# Mutating an antibody Fv against a NifU family protein

The target, a NifU family protein from Trebonia (possibly a single domain): MQDIASMLAADGYNLAVEELGHRVALTVSPGPEACEDCLVPKDVFRGIAAHQLGIEGDLIDITYPADLPGYQGSTH

The starting Fv: VH: EVKLVESGGGLVKPGGSLKLSCAASGFDFSQHFMSWVRQTPEKRLEWVATIFLDNDFQYSLDSVKGRFTFFRDNARNTLYLQMSSLRSEDTAMYFCSRLGFGGELEYWGQGTLVTVSS VL: DVLMTQTPLSLPVGLGDQASISCRSSQSLLESSGYNYLEWYLQKPGQSPKLLIYKASRRFSGVPDRFSGSGSGTDFTLKISRVEAEDLGVYYCFQSLTYPNTFGGGTKLEIK

Predicted structure:
């Protein structure tokens, strides 16, 4: 997950990882200089994360910026 | 400056093999997804494969599975495409591309031509 | 597989005119994240394709603001507000949502 977090940080995103029993919750949140709309589809991100973590993808919950409180939608 | 240079193309008979290379410079290669895209003589573009951060996670066209092997060498900043059992429909200009994290094909090389002909 | 259909196949325009190119996908490109996974590329004669627009409406770095993308779901449009001679080439739409990723058939922009 460190490599993914570094790649996200290069585009201005923060990655939070929570272990919740056997499940993993991944939250991607924009920082002040986040590249607008620079995220792969959630299913693709889930596949990458499943591979890196060595667990089944259906045990991974993904939250993208649009899912967060106070999200301002991209217009550009 | 982001730079991608493909090489290894040529003329080959059906059933033959070629190894393509894509030399990358001007960025941290290990932190970017990479793709192969080909352009047919009819100018149709076709996505071929995406290789994520390591060689164990990638997608490719069903029509090339078992014939094409995709390999990134992060230590050499080089992406490879090993082709075997080549068919006439594999004739194309082969491009490598550096992806943004969003999956867009941000930068492209100049391409290397593969011609499969009797 | 997602089929990408572009219209027109060829678009002759005068310099300074507006040009409009349509791309339709056989499946929605709008993902639950709120993003449309649709890109536009330009291939000038003798060159590699170059990214113009990503996520349906975002201009890539260095792309002039006369290029704009719009649309959502299955219907997308690329507009060029004032066509210049350097805009000649073939425009391709591309869906980046599902594998295999797929391109449209291209639209050739010609100066009449």
């Amino acid at each position: 997950m460190q490599d993914i977090a570094s790649m996200l940080a290069a585009d201005g995103y923060n990655l939070a990882v929570e272990e919740l029993g056997h499940r993993v919750a991944l939250t991607v949140s924009p920082g002040p200089e986040a590249c607008e709309d620079c995220l792969v589809p959630k299913d693709v991100f889930r596949g990458i994360a499943a591979h890196q973590l060595g667990i089944e993808g259906d045990l991974i919950d993904i939250t993208y910026p649009a899912d967060l409180p106070g999200y301002q939608g991209s217009t550009h | 400056e982001v730079k991608l240079v493909e090489s290894g193309g040529g003329l080959v008979k059906p059933g033959g093999s070629l190894k393509l290379s894509c030399a990358a410079s001007g960025f941290d290669f290990s932190q970017h997804f990479m793709s192969w895209v080909r352009q047919t003589p009819e100018k149709r573009l076709e996505w071929v494969a995406t290789i994520f951060l390591d060689n164990d996670f990638q997608y490719s066209l069903d029509s090339v599975k078992g014939r094409f092997t995709f390999f990134r060498d992060n230590a050499r900043n080089t992406l490879y495409l090993q082709m075997s059992s080549l068919r006439s429909e594999d004739t194309a200009m082969y491009f490598c591309s550096r992806l943004g994290f969003g999956g867009e094909l941000e930068y492209w090389g100049q391409g290397t031509l593969v011609t499969v002909s009797s | 597989d997602v089929l990408m259909t572009q219209t027109p196949l060829s678009l002759p325009v005068g310099l300074g005119d507006q040009a409009s190119i349509s791309c339709r996908s056989s499946q929605s490109l709008l993902e639950s994240s709120g993003y449309n996974y649709l890109e536009w590329y330009l291939q000038k004669p003798g060159q590699s394709p170059k990214l113009l627009i990503y996520k349906a409406s975002r201009r890539f770095s260095g792309v002039p603001d006369r290029f704009s993308g719009s649309g959502s779901g299955t219907d997308f449009t690329l507009k060029i507000s004032r066509v210049e001679a350097e805009d000649l080439g073939v425009y391709y739409c591309f869906q980046s949502l599902t594998y295999p990723n797929t391109f449209g058939g291209g639209t050739k922009l010609e100066i009449k």

The site combined a largely hydrophobic helical surface (Met7, Val44, Ile48), bordered by His51, with a loop running from acidic Glu36 and Asp37 to Pro41. VH mainly covered the helices, and VL the loop and adjoining Lys42. Numbering is sequential along each chain; binder residues are labelled VH or VL, and all others are the target's.

Every structure and effect described here was computed, not measured. Each candidate was built from the running best and compared with it.

## VH L53F/G103N

When VH L53F/G103N was introduced, predicted affinity rose. VH Leu53, in CDR-H2, had lain against Asp3 and Met7; the larger phenylalanine also reached Ile4 and Ile48. In CDR-H3, VH Asn103 packed against Val40, which glycine had only grazed. Either could have helped by burying more hydrophobic surface. This candidate became the running best.

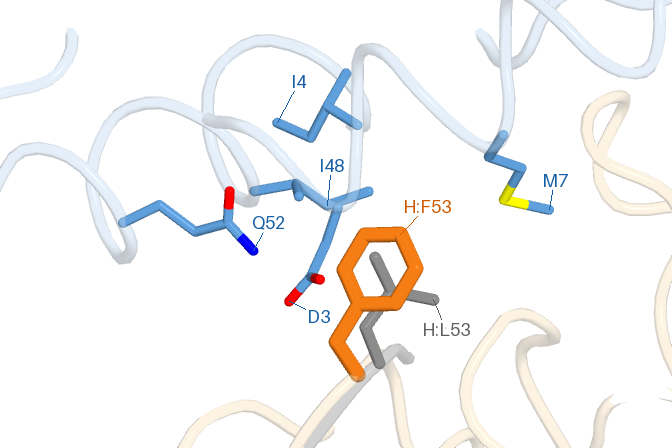
VH L53F beside Asp3, Ile4, Met7 and Ile48, with the old side chain gray, the new one orange and target residues blue. Each close-up shows one of several predicted models, with close polar atoms joined by dashes; the text follows the consensus of the predictions, so the two can differ.

## VL S33G/Y99M

Following VL S33G/Y99M, the Fv was predicted to bind far more weakly. VL Ser33 had rested on Tyr64, and VL Tyr99 on Val44. The candidate could not be placed reliably on the target, so the cause remained uncertain, and it was discarded.

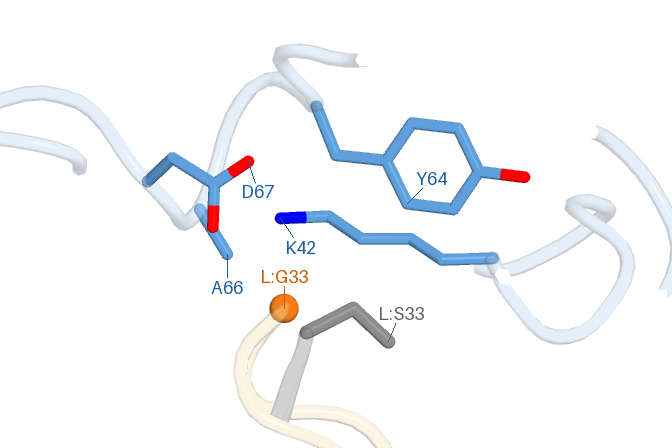
VL S33G near Lys42 and Tyr64.

## VH D56N and VL E31H/Y37I

Where VH D56N and VL E31H/Y37I were made, modelled affinity dropped sharply, and no dependable complex emerged. VH Asp56 had only brushed His51, but both CDR-L1 residues had hydrogen-bonded to target backbone: VL Glu31 at Lys42, and VL Tyr37 at Leu39 and Val40. Isoleucine cannot make such side-chain bonds, a possible reason for the loss.

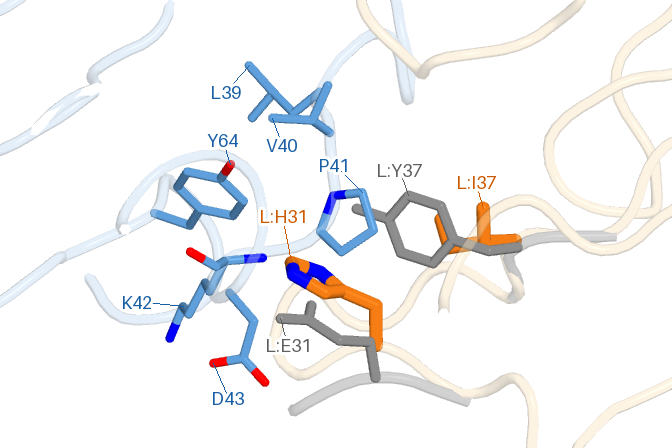
VL E31H/Y37I, laid onto the earlier pose, beside Leu39, Val40, Pro41 and Lys42.

## VL E31W

For the VL E31W variant, predicted binding strength shrank greatly, leaving the binding mode unresolved. Besides its backbone hydrogen bond, VL Glu31 had fitted against Pro41 and Lys42. This lone mutation suggested that a bulky, neutral ring was a poor substitute for a carboxylate beside the lysine.

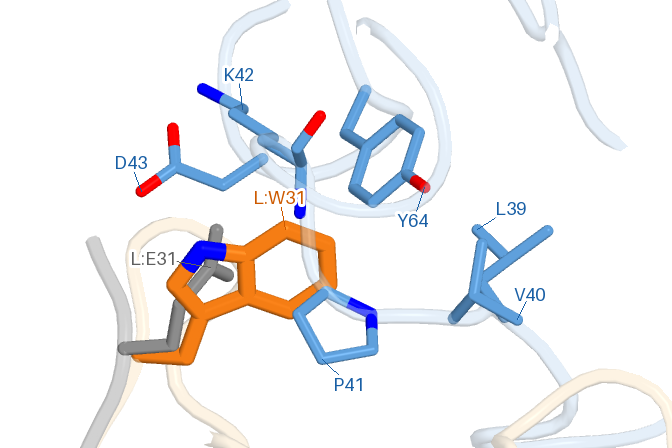
VL E31W, superimposed on the earlier pose, near Pro41, Lys42 and Asp43.

## VL Y35M

When VL Y35M was introduced, computed affinity rose. The CDR-L1 tyrosine had touched Asp37 and Leu39; methionine kept both contacts and added Tyr64. VL Tyr54, in the framework, also gained a hydrogen bond to the Glu36 backbone. The flexible side chain probably let the surfaces settle together better, and the mutation joined the running best.

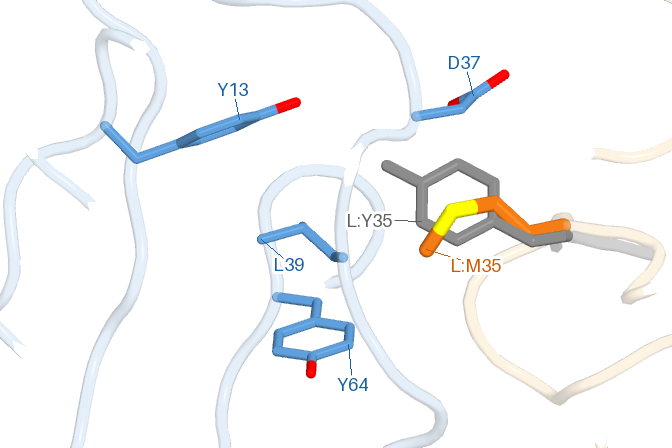
VL Y35M among Asp37, Leu39 and Tyr64.

## VH Q31L/D54L/L99N

Following VH Q31L/D54L/L99N, the Fv was predicted to bind much more strongly. VH Leu31, in CDR-H1, packed against Ser6, which glutamine had merely skimmed. VH Leu54 gave up the aspartate's hydrogen bond to His51, but VH Asp56 formed one instead. VH Asn99 made no lasting contact, where leucine had grazed Met7.

Elsewhere, VH Phe33 gained Val40, while VH Phe101 lost its packing on Leu8, Leu39 and Val40. These exchanges did not readily explain so large a gain, and no single mutation could be credited. All three were carried forward.

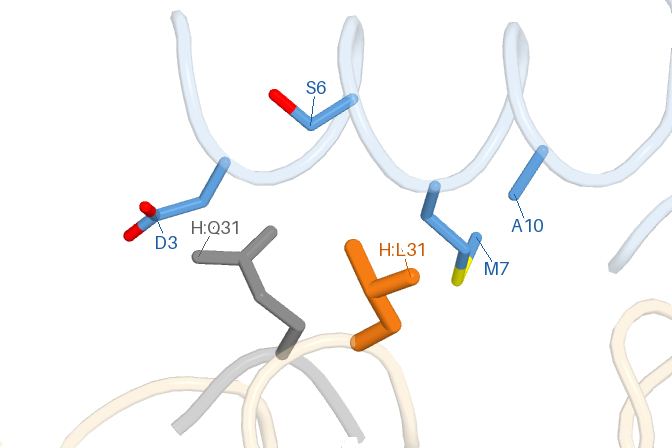
VH Q31L beside Asp3, Ser6, Met7 and Ala10.

## VH F57W and VL Y37F/Y99G

Where VH F57W and VL Y37F/Y99G were made, expected affinity fell steeply, and the complex became uncertain. The mutations enlarged the VH ring lying on Gly47, Ile48 and His51, removed the hydroxyl bonding to the Leu39 and Val40 backbone, and deleted the VL side chain covering Val44. Any of these could have been responsible.

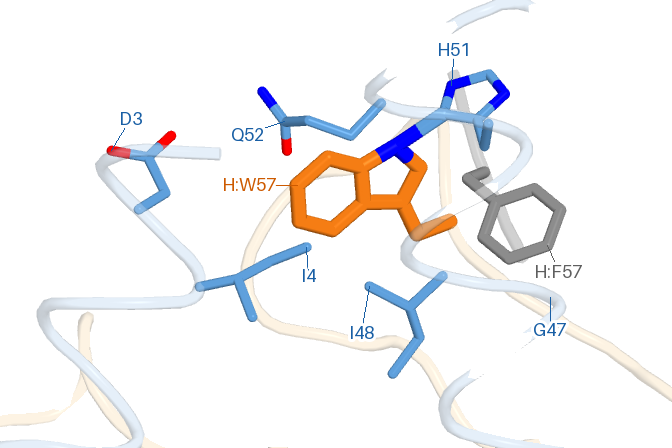
VH F57W near Gly47, Ile48 and His51.

## VH F53P/G102P and VL R58H

For the VH F53P/G102P and VL R58H variant, predicted binding weakened greatly, with no trustworthy placement. VH Phe53 had covered the helical patch, VH Gly102 had skirted Cys38 through Pro41, and VL Arg58 had formed salt bridges with Glu36 and Asp37. Prolines may have distorted the CDRs, and histidine, shorter and mostly neutral, is a weak partner for acids.

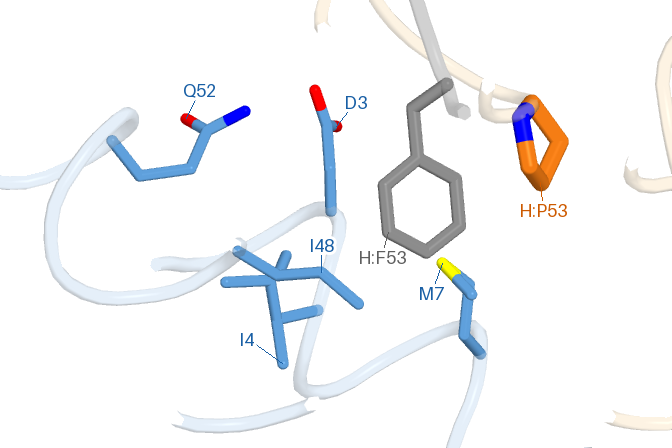
VH F53P near Asp3, Ile4, Met7 and Ile48.

## VH F53M/L54Y/F57M

When VH F53M/L54Y/F57M was introduced, modelled affinity fell markedly. VH Met53 held Ile4 and Met7 but lost Asp3 and Ile48, whereas VH Met57 retained the phenylalanine's partners. VH Tyr54 hydrogen-bonded to Asp3, which leucine had hardly reached, and lay against His51 and Gln52. These additions may have been outweighed by trading two rigid rings for flexible chains.

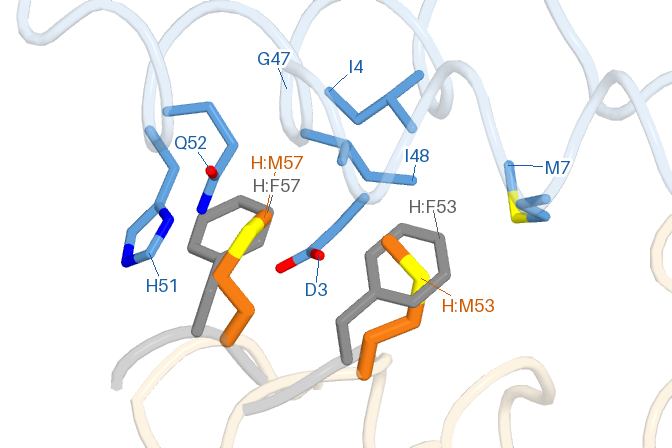
VH F53M/F57M beside Ile4, Met7, Gly47, Ile48 and His51.

## VH F53I

Following VH F53I, the Fv was predicted to bind more weakly. Isoleucine still met Asp3, Ile4 and Met7 but fell short of Ile48, and VH Asp56 no longer packed against His51. Despite new CDR-H3 contacts with Cys38 and Val40, the shorter, β-branched side chain appeared to fit less well than the ring. The running best stood.

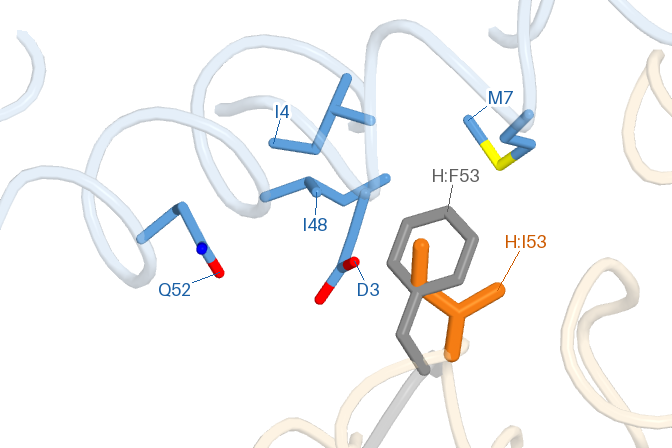
VH F53I with Asp3, Ile4, Met7 and Ile48.

## VH F57V and VL E31Y/L97I

Where VH F57V and VL E31Y/L97I were made, predicted affinity plunged, and no binding mode was convincing. Valine shortened the side chain spanning Gly47, Ile48 and His51, and isoleucine reshaped a CDR-L3 contact with Pro41. Replacing VL Glu31 with an aromatic residue echoed VL E31W and may have been enough to cause the decline.

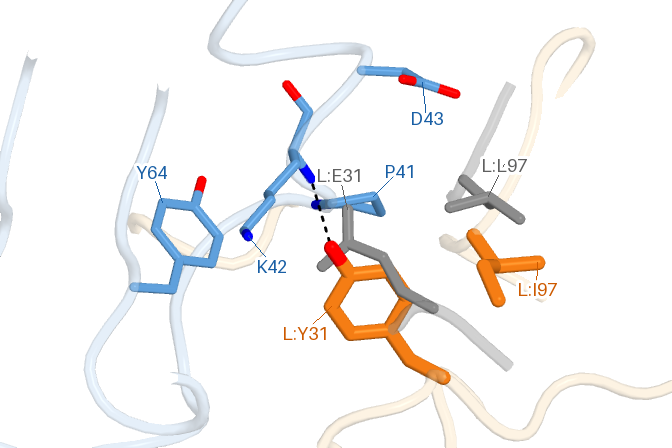
VL E31Y/L97I around Pro41 and Lys42.

## VH L54Y/G102L and VL Y37V

For the VH L54Y/G102L and VL Y37V variant, computed binding strength shrank drastically, without a credible complex. VH Leu54 had contributed little direct contact. Leucine in place of VH Gly102 may have crowded the target loop, while valine could not reproduce the backbone hydrogen bonds of VL Tyr37.

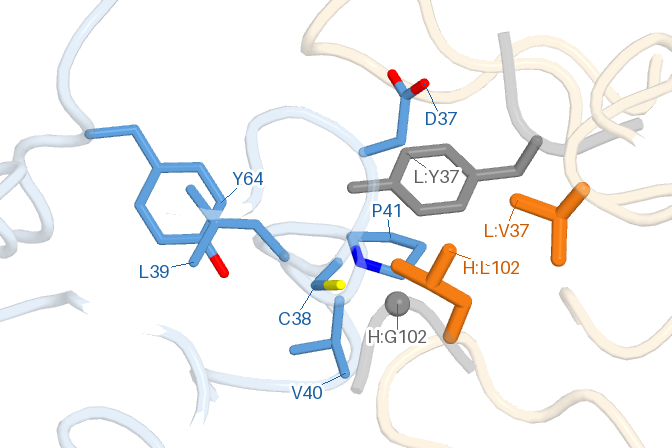
VH G102L and VL Y37V along Cys38, Leu39, Val40 and Pro41.

## VH F53R and VL Y37F/Y99I

When VH F53R and VL Y37F/Y99I were introduced, expected affinity fell heavily, and the Fv's position was unclear. Arginine replaced a ring that had faced hydrophobic Ile4, Met7 and Ile48, plausibly a poor setting for a charge despite nearby Asp3. VL also lost its loop-binding hydroxyl and its ring over Val44, so the effects were inseparable.

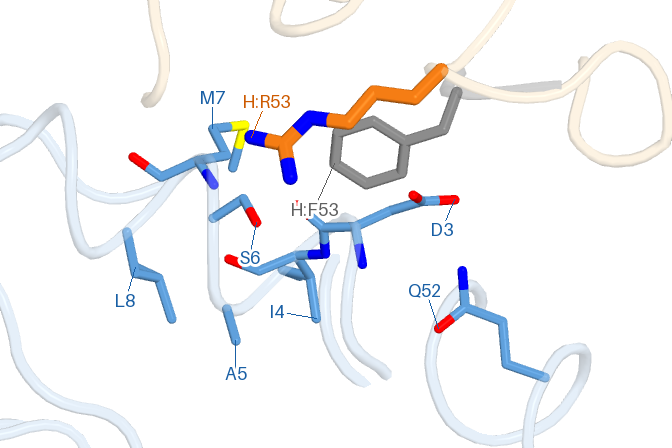
VH F53R, overlaid on the earlier pose, near Asp3, Ile4 and Met7.

## VH F57V

Following VH F57V alone, the Fv was predicted to bind more weakly. Valine kept His51 but lost Gly47 and Ile48, and the hydrogen bond from VL Lys55 to the Asp37 backbone disappeared. Glycine leaves a flat patch on a helix, which a broad ring probably covered better. VH Phe57 was retained.

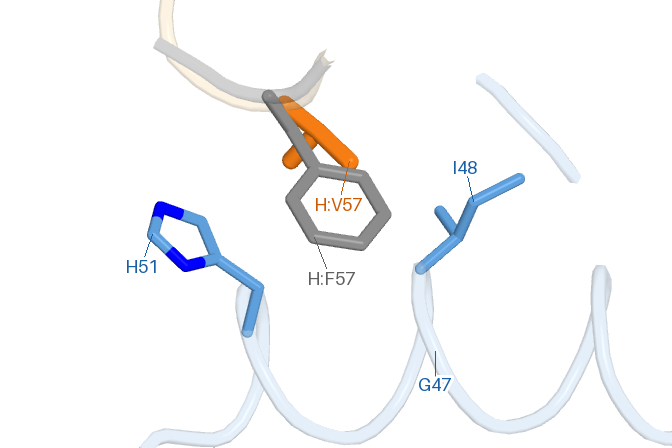
VH F57V opposite Gly47, Ile48 and His51.

## VH F53L and VL S32T

Where VH F53L and VL S32T were made, modelled affinity was roughly preserved. VH Leu53 kept Asp3, Ile4 and Met7 but lost Ile48, while VH Phe33 picked up Ile4. VL Thr32 maintained the serine's hydrogen bond to Lys42. The Ile48 contact from position 53 thus seemed dispensable, at least in this combination. The running best was unchanged.

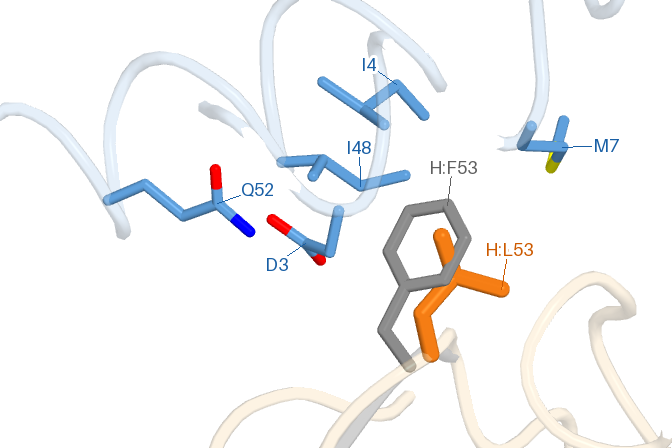
VH F53L alongside Asp3, Ile4, Met7 and Ile48.

## VL S32E/Y37F

For the VL S32E/Y37F variant, predicted binding strength shrank substantially. VL Glu32 exchanged the serine's hydrogen bond to Lys42 for a salt bridge, while VL Glu31 stopped packing against that lysine. VL Phe37 still lay on Val40 and Pro41 but lost both backbone hydrogen bonds. The missing hydroxyl was a likely cause, although the second mutation prevented a firm assignment.

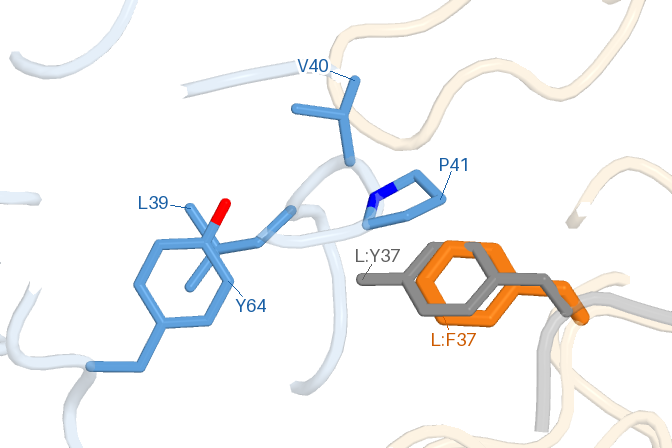
VL Y37F against Leu39, Val40 and Pro41.

## VL K55M/R58K

When VL K55M/R58K was introduced into CDR-L2, computed affinity fell sharply. VL Met55 touched Asp37 but lacked the lysine's hydrogen bond to its backbone. VL Lys58 formed a salt bridge only with Asp37, whereas arginine had also engaged Glu36. The bond from VL Ser32 to Lys42 was lost too. The acidic loop apparently favored two positive charges, including arginine's broad guanidinium.

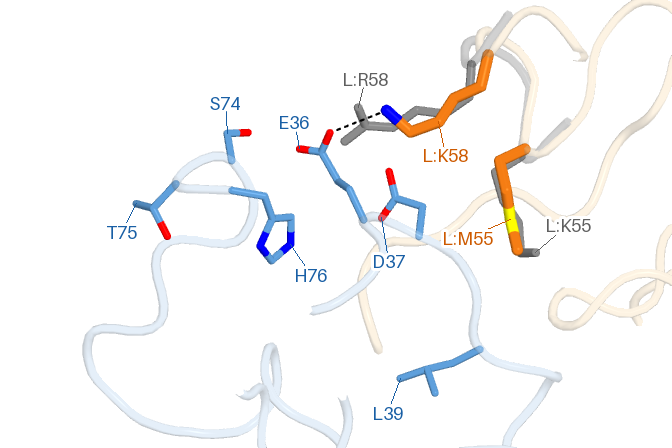
VL K55M/R58K facing Glu36 and Asp37.

## What the target wants from a binder

The best design overall carried VH Q31L/L53F/D54L/L99N/G103N and VL Y35M. Its interface was modelled with confidence, and it was predicted to bind far more strongly than the starting Fv.

Its sequence: VH: EVKLVESGGGLVKPGGSLKLSCAASGFDFSLHFMSWVRQTPEKRLEWVATIFFLNDFQYSLDSVKGRFTFFRDNARNTLYLQMSSLRSEDTAMYFCSRNGFGNELEYWGQGTLVTVSS VL: DVLMTQTPLSLPVGLGDQASISCRSSQSLLESSGMNYLEWYLQKPGQSPKLLIYKASRRFSGVPDRFSGSGSGTDFTLKISRVEAEDLGVYYCFQSLTYPNTFGGGTKLEIK

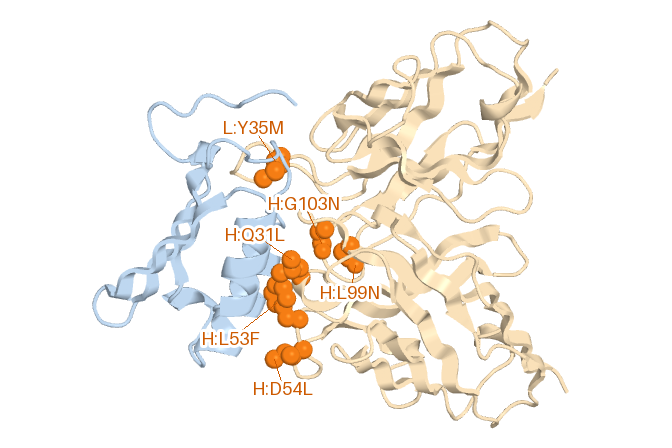
The final complex, with the target pale blue, the binder pale orange and the mutated side chains as orange spheres.

On the helices, the predictions favored hydrophobic cover for Met7, Val44, Gly47 and Ile48, supplied by phenylalanines at VH 33, 52, 53, 57 and 101 and by VL Tyr99. Of these, VH 33, 52 and 101 went untested. Leucine at VH 53 was tolerated alongside VL S32T, and VH Asp56 gave His51 a polar partner.

Around the loop, they favored hydrogen bonds to exposed backbone from VL Tyr37, VL Glu31 and the main chain of VH Phe101, with flexible VL Met35 against Asp37 and Tyr64. VL Lys55 and VL Arg58 complemented the acidic residues, and serine or threonine at VL 32 suited Lys42.

The clearest changes to avoid, by prediction, were tryptophan at VL 31, isoleucine at VH 53 and valine at VH 57. Replacing VL Tyr37, VL Tyr99, VH Gly102 or the basic CDR-L2 pair always accompanied large predicted losses, although none was tested alone.